The target is a ChrR-like cupin domain-containing protein from Pseudomonadota.

Target sequence: MRFSMNNKNTPPVLDALLIEALATASPAEAPSADASARMREQLFQRVHQPAADYLFVHSHQGDWVRLRRGISQKLLREDAQTRSFLLRMEPGSRLPPHDHALDEEALVLEGDATINGVLCHAGDYHLAPHGKPHDWLTTESGCLLFIRGAADRHAR

Starting nanobody, numbered sequentially like the target: QVQLQESGGGLVEAGGSLRLSCLGSGLVSSLDVMGWFRQAPGKEREFVASINWRSGSTNYADSVKGRFTISRDNAKNTVYLQMSSLKPEDTAVYYCAGIGIYYPAVWGQGTQVTVSS

Here is the predicted structure of the unmutated complex.
Amino acid sequence: MRFSMNNKNTPPVLDALLIEALATASPAEAPSADASARMREQLFQRVHQPAADYLFVHSHQGDWVRLRRGISQKLLREDAQTRSFLLRMEPGSRLPPHDHALDEEALVLEGDATINGVLCHAGDYHLAPHGKPHDWLTTESGCLLFIRGAADRHAR
Amino acid sequence: QVQLQESGGGLVEAGGSLRLSCLGSGLVSSLDVMGWFRQAPGKEREFVASINWRSGSTNYADSVKGRFTISRDNAKNTVYLQMSSLKPEDTAVYYCAGIGIYYPAVWGQGTQVTVSS
Repeated sequence: MRFSMNNKNTPPVLDALLIEALATASPAEAPSADASARMREQLFQRVHQPAADYLFVHSHQGDWVRLRRGISQKLLREDAQTRSFLLRMEPGSRLPPHDHALDEEALVLEGDATINGVLCHAGDYHLAPHGKPHDWLTTESGCLLFIRGAADRHAR
Repeated sequence: QVQLQESGGGLVEAGGSLRLSCLGSGLVSSLDVMGWFRQAPGKEREFVASINWRSGSTNYADSVKGRFTISRDNAKNTVYLQMSSLKPEDTAVYYCAGIGIYYPAVWGQGTQVTVSS
């Protein structure tokens, strides 16, 4: 008898949600490659500044990139293993269950986020172990999250 | 900064076959789902097929089930659409697209497929 290994690490609703987001996005609404390249180049140039063994990204710096309706991201840093970014979610937006190549940390900076059924506010922290997809992340009034996770979501 | 480039479009007779390729550059593993959409003249863009980059799970529009097969080659950062039993109704510009839970939509420029009767 053959065992079928299927979508356990990719929740069934994730693919459907992303396909729908693609279908509603127009090529003109996608962030330009130039904007994304400028943001990454600016961060790397600041790292290479004289006397800059430290990285600063002040709150007014960096570019917000719309990922999809109601969700925007600001990349803060990235190396070969991990990346750190801010995620801004408008009221009523949702982040589907998904798997992670590494443990994923989330810290609520502003607003409210219900993560795995637990309501969180500013200062609250959540760790999502790799291999254990969490339930939906939702926000009633909107939120700003700091997230740290794998740079390559699918690296082995 | 993921970029997608389609190839393999062209003119083919009804009943024929054609294989489209979508080559990704940059960190393609930032995407969770890749796939194909198509747009015929005077019609809205429609979903054709998708594949999950990590799991390999596939989805197809009803109009192409049994005739089209999507596949991936992760080592080559390439997604393929094998089209068989082509009909004049399959005539369209085919777009490769990708998106991730933390990566915005990215689209190729499109490749024309024309099926003559």

Every structure and binding outcome here comes from computation, not from measurement.

The starting nanobody is the first template. Its CDR2 residue Arg54 forms a salt bridge with target Asp99 and hydrogen-bonds to His154, while binder Asn59 touches target Ile19. Is R54Y/N59M an upgrade for binding?

Result: Yes, it is a predicted upgrade and becomes the template. Tyr54 rests against target His154, and Met59 reaches target Phe3. Removing a positive charge near target Arg156 and adding nonpolar contact may outweigh the lost salt bridge, though the two effects cannot be separated.

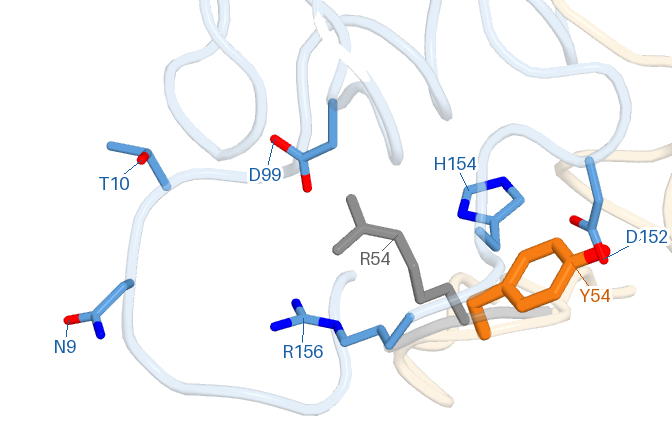
R54Y near target Asp99, His154 and Arg156, with the old side chain gray, the new one orange and target residues blue. These views use one predicted model apiece and draw its polar contacts as dashes; a bond that most other predictions lack is treated as absent in the text.

Binder Ser50 touches target Ile19. Ile101, in CDR3, sits among target Leu14, Leu95, Pro96, His98 and Arg153. Is S50Q/I101A a neutral change?

Result: No, it is predicted to be detrimental, so the template stays. Gln50 still meets Ile19, but Ala101 keeps only His98 and a backbone hydrogen bond to target Arg68, and the pose shifts. Alanine probably underfills this pocket, although Gln50 may contribute.

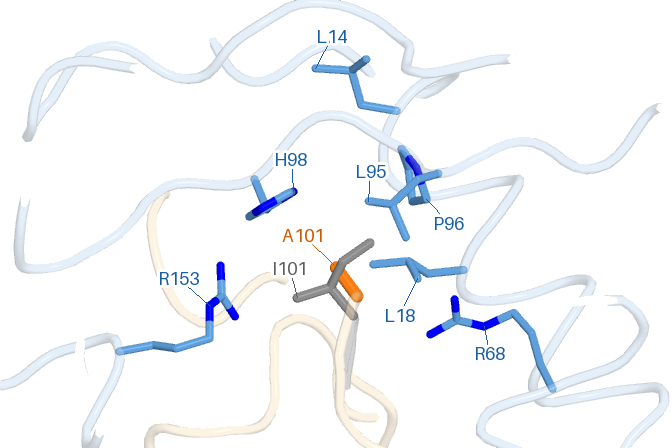
I101A among target Leu14, Leu95, Pro96, His98 and Arg153.

In CDR3, Ile99 lies against Leu18 and Leu22 of a target helix, and Tyr103 grazes target Leu67. Does binding go up, down or stay flat after I99Q/Y103G?

Result: Down, in the prediction. Gln99 keeps both leucine contacts and adds a hydrogen bond to the Leu67 backbone. A long polar side chain may suit the leucines poorly, or glycine may loosen the loop.

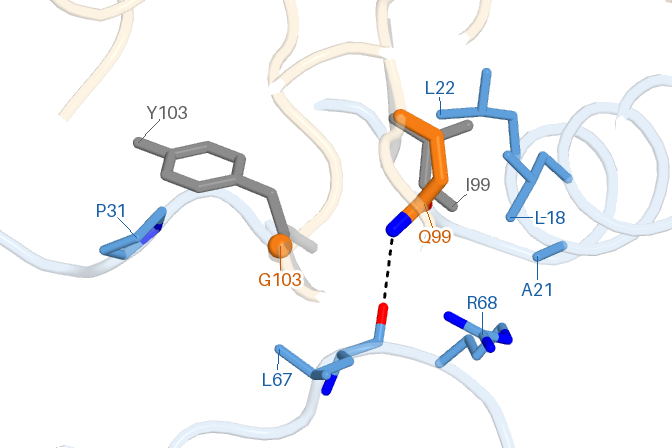
I99Q/Y103G beside target Leu18, Leu22 and Leu67.

Binder Thr58 shares a backbone hydrogen bond with target Asn6, and Gly98 only brushes target Leu22. What happens to binding with T58I/G98S?

Result: Predicted binding is roughly unchanged, and the template is kept. Ile58 has no lasting target contact, while Ser98 remains at the edge of Leu22. The bond to Asn6 seems dispensable, though contacts gained elsewhere may compensate.

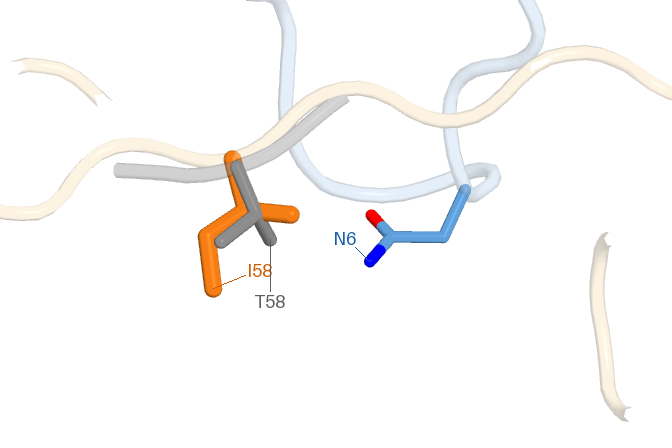
T58I next to target Asn6.

Binder Tyr103 and Ala105 both skim target Leu67, and Ala105 also lies near target Leu22, Ala25, Ala30 and Pro31. Which verdict describes the binding consequence of Y103S/A105F?

Result: Decline, as modelled. Phe105 settles against target Leu22, Ala25, Ser26 and Glu29, but binder Arg45 loses its hydrogen bond to the backbone of target Ala23. The new ring may disturb its neighbours, or Tyr103 may help shape CDR3.

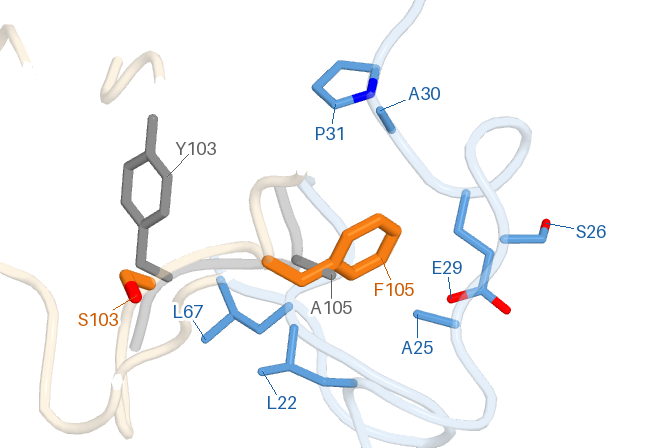
Y103S/A105F with target Leu22, Ala25, Ser26, Glu29 and Leu67.

Ser29, in CDR1, makes glancing contact with target Asp152 and His154, as binder Gly100 does with target Leu18 and Arg68. True or false: S29A/G100V makes the nanobody a weaker binder?

Result: True, it is predicted to be far weaker. The variant cannot be placed reliably on the target, so its contacts are unknown. One plausible cause is that CDR3 needs glycine's small size or backbone freedom at position 100.

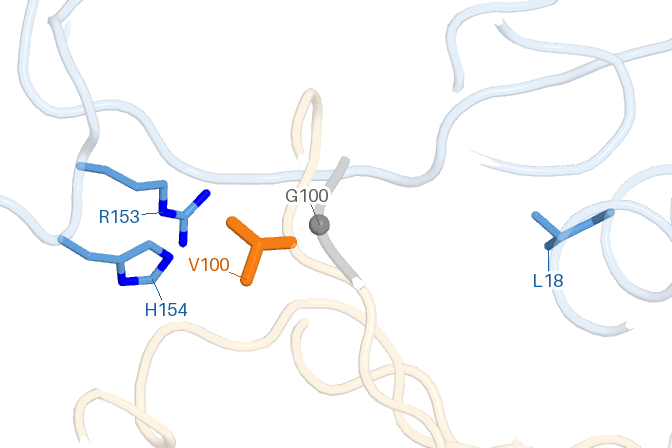
G100V near target Leu18, Arg153 and His154.

Binder Ile99 covers target Leu18 and Leu22, while Ile101 occupies the pocket around target Leu14, Pro96 and His98. Is I99T/I101L an upgrade over the template?

Result: Yes, it is a computed upgrade, and both replacements carry forward. Thr99 and Leu101 keep their predecessors' partners, and binder Gly100 gains a backbone hydrogen bond to target Arg68. Small changes in shape may seat the loop better, but neither replacement can take the credit alone.

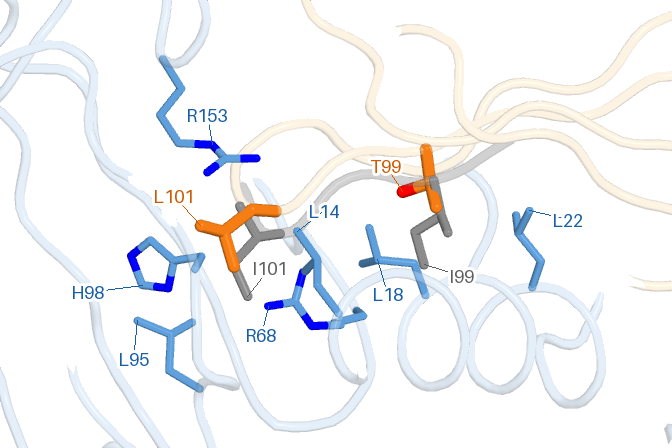
I99T/I101L with target Leu14, Leu18, Leu22, Arg68 and His98.

Binder Ser29 is at the fringe of target Asp152 and His154, and Ser30 has no regular partner. Is S29N/S30R neutral as far as binding goes?

Result: No, it is predicted to be beneficial, and this variant becomes the template. Asn29 hydrogen-bonds to Asp152. Arg30 forms a salt bridge with target Glu78 and a hydrogen bond to the backbone of target Ala151. The longer side chains appear to reach acidic groups that serine leaves unused, outweighing any repulsion from nearby target Arg83.

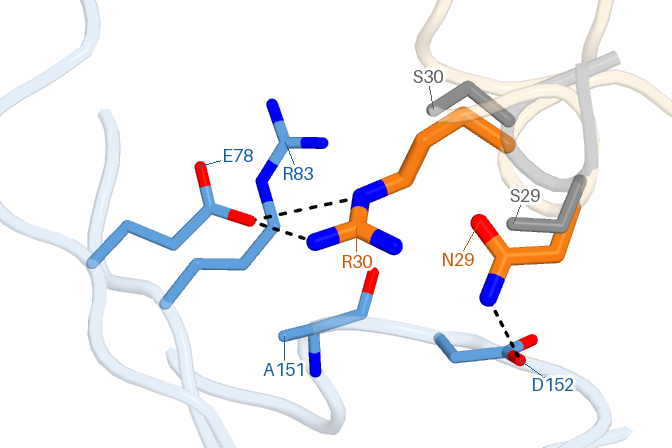
S29N/S30R with target Glu78, Arg83, Ala151 and Asp152.

Binder Tyr54 leans on target His154, and Gly98 scarcely meets target Leu22. Is binding up, down or flat after Y54S/G98Y?

Result: Far down, by prediction. Ser54 loses His154, Tyr98 gains no real contact, and binder Asn29 and Arg30 lose some of their interactions. Losing the ring at 54 may be costly, and tyrosine may be too bulky at 98, where serine is tolerated.

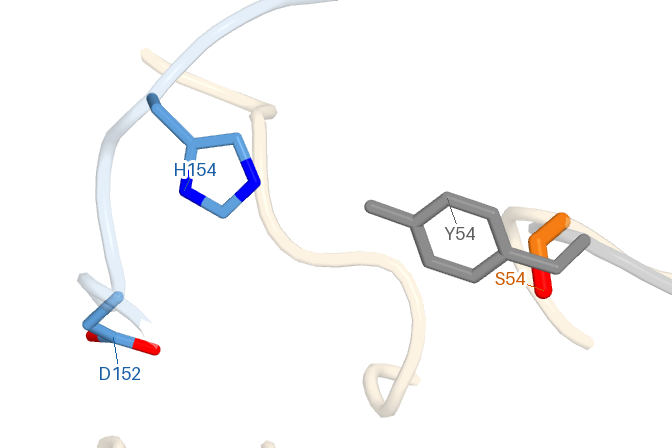
Y54S beside target Asp152 and His154.

Binder Leu101 fills the pocket at target Leu14 and Pro96. Its neighbour Tyr102 nestles against target Phe85, Leu87 and Arg153 and hydrogen-bonds to Glu104. What does L101D/Y102D do to binding?

Result: Decline, and the predicted drop is large. No dependable pose emerges. Two carboxylates are probably expensive to bury among nonpolar side chains, especially close to acidic Glu104.

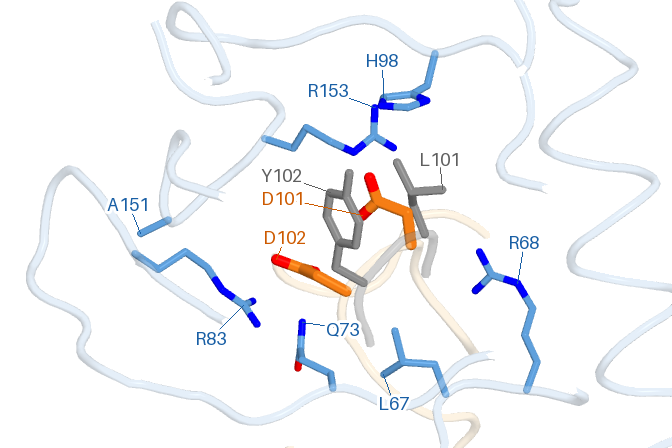
L101D/Y102D overlaid on the template's pose, near target Arg68, Gln73, His98 and Arg153.

In CDR2, Ser57 lightly touches target Asp15, and Thr58 has no persistent contact in this template. True or false: S57T/T58D weakens binding?

Result: False; predicted binding barely shifts, and the template stands. Thr57 picks up target Pro11, while Asp58 finds no partner. These positions probably lie too far out on the rim to matter much.

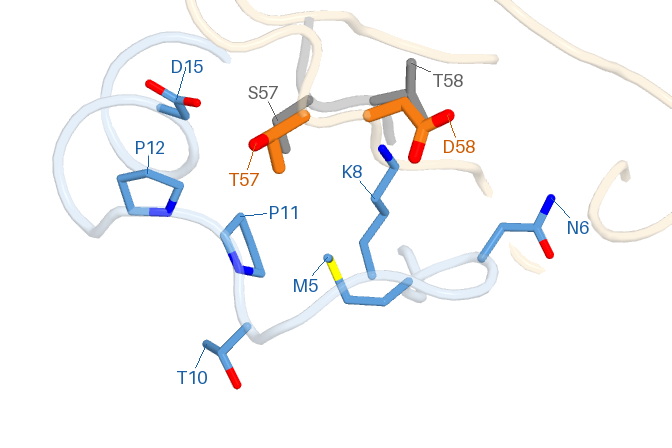
S57T/T58D near target Asn6, Pro11 and Asp15.

Binder Asn52 hydrogen-bonds to target Asp15, and Tyr102 spans target Phe85, Leu87 and Glu104. Is N52D/Y102N an upgrade?

Result: No, it is a large predicted downgrade, with no trustworthy placement on the target. Asp52 would face a like charge, and Asn102 would lack the ring's reach and surface. Either could account for the loss.

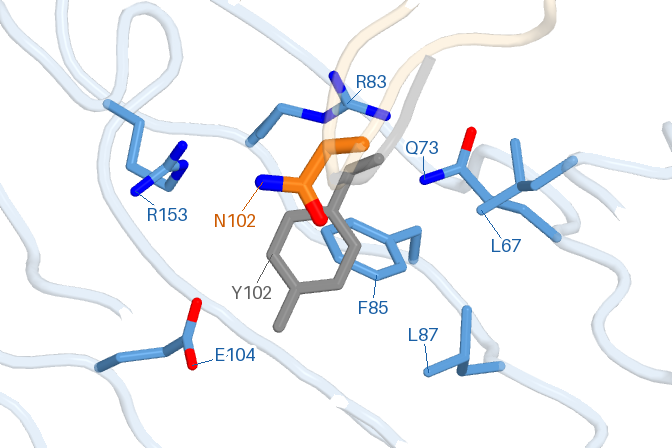
Y102N superimposed on the template's pose, among target Gln73, Phe85, Leu87 and Glu104.

Binder Leu101 contacts target Leu14, Pro96, His98 and Arg153, while Tyr103 just reaches target Leu67. Is L101Y/Y103D a neutral change?

Result: No, it is computed to be detrimental. Tyr101 adds hydrogen bonds to His98 and the Pro96 backbone, and Asp103 forms a salt bridge with target Arg83, but binder Asn29 loses target Asp152. The contacts alone do not explain the decline. Every variant replacing Tyr103 fares worse, which suggests a structural role, although each carries a second replacement.

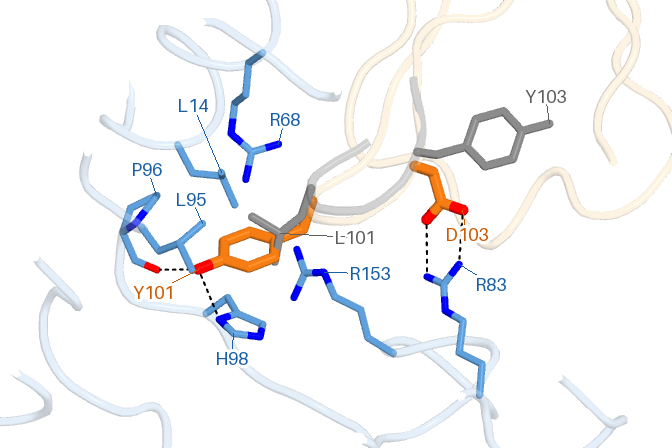
L101Y/Y103D with target Leu14, Arg83, Pro96 and His98.

Binder Tyr54 sits against target His154, and Ser57 grazes target Asp15. Up, down or flat: where does binding go with Y54F/S57T?

Result: Flat, as predicted, so neither replacement is kept. Phe54 retains His154, and Thr57 touches target Pro12. The contact at 54 seems to depend on the ring, with little need for the hydroxyl.

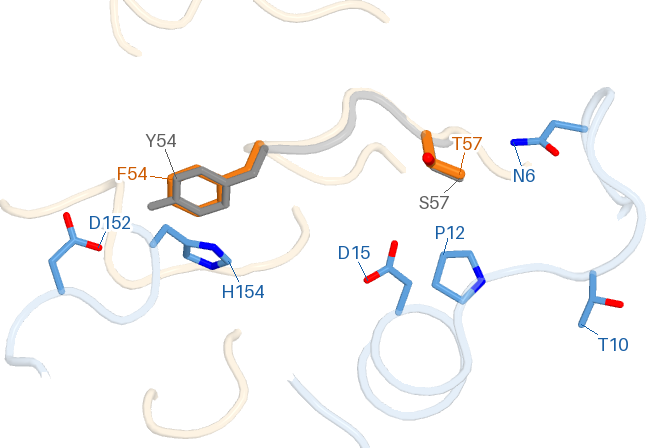
Y54F/S57T near target Pro12, Asp15 and His154.

Binder Ser50 abuts target Ile19, and the Gly100 backbone hydrogen-bonds to target Arg68. What happens to binding with S50Y/G100I?

Result: Predicted binding gets much weaker, and the pose is too uncertain to read. Both variants that put a branched side chain at 100 fare badly, consistent with a need for glycine, though Tyr50 could also crowd the target helix.

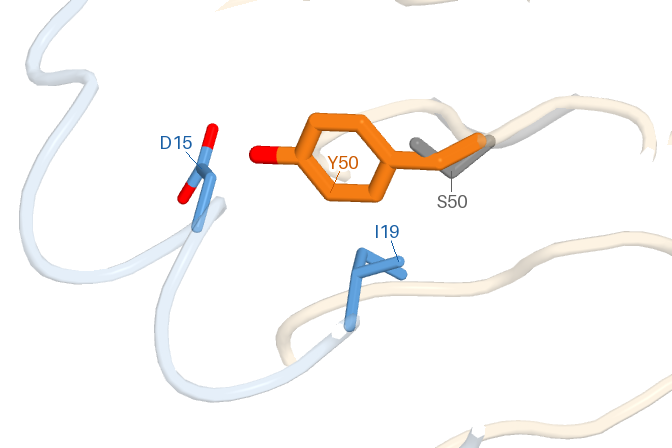
S50Y laid over the template's pose, beside target Asp15 and Ile19.

The best design overall carries S29N/S30R/R54Y/N59M/I99T/I101L. It is predicted to bind far better than the starting nanobody, with a confidently modelled interface.

Final sequence: QVQLQESGGGLVEAGGSLRLSCLGSGLVNRLDVMGWFRQAPGKEREFVASINWYSGSTMYADSVKGRFTISRDNAKNTVYLQMSSLKPEDTAVYYCAGTGLYYPAVWGQGTQVTVSS

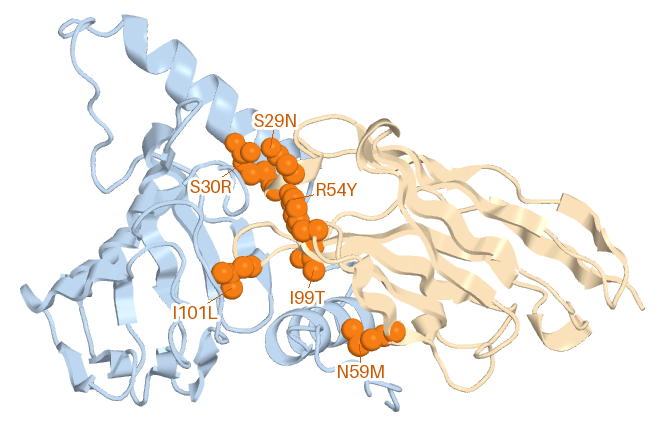
The final complex, with the target pale blue, the binder pale orange and side chains that differ from the start as orange spheres.

The predictions favor a CDR3 with glycine at 100, a medium-sized nonpolar residue such as leucine at 101, and tyrosine at 102. This stretch bonds through its backbone to target Arg68 and Gln73, fills the pocket at Leu14 and Pro96, and sets a ring against Phe85 and Leu87 within reach of Glu104.

The target's helical face of Leu18, Ile19 and Leu22 takes mostly nonpolar cover from binder Val33, Phe37, Phe47, Met59, Thr99 and Trp107. Around it, the models favor complementary partners: binder Asn29 for target Asp152, Arg30 for Glu78, Asp32 for Arg153, Asn52 for Asp15, and an aromatic ring at 54 for His154. Binder positions 57 and 58 appear tolerant.

Because the replacements come in pairs, the warnings are inferences: avoid bulk at binder positions 50, 98, 100 and 105, acidic residues at 52, 101 and 102, and small substitutes for Tyr54, Leu101, Tyr102 or Tyr103. Extra contacts alone do not guarantee better predicted binding.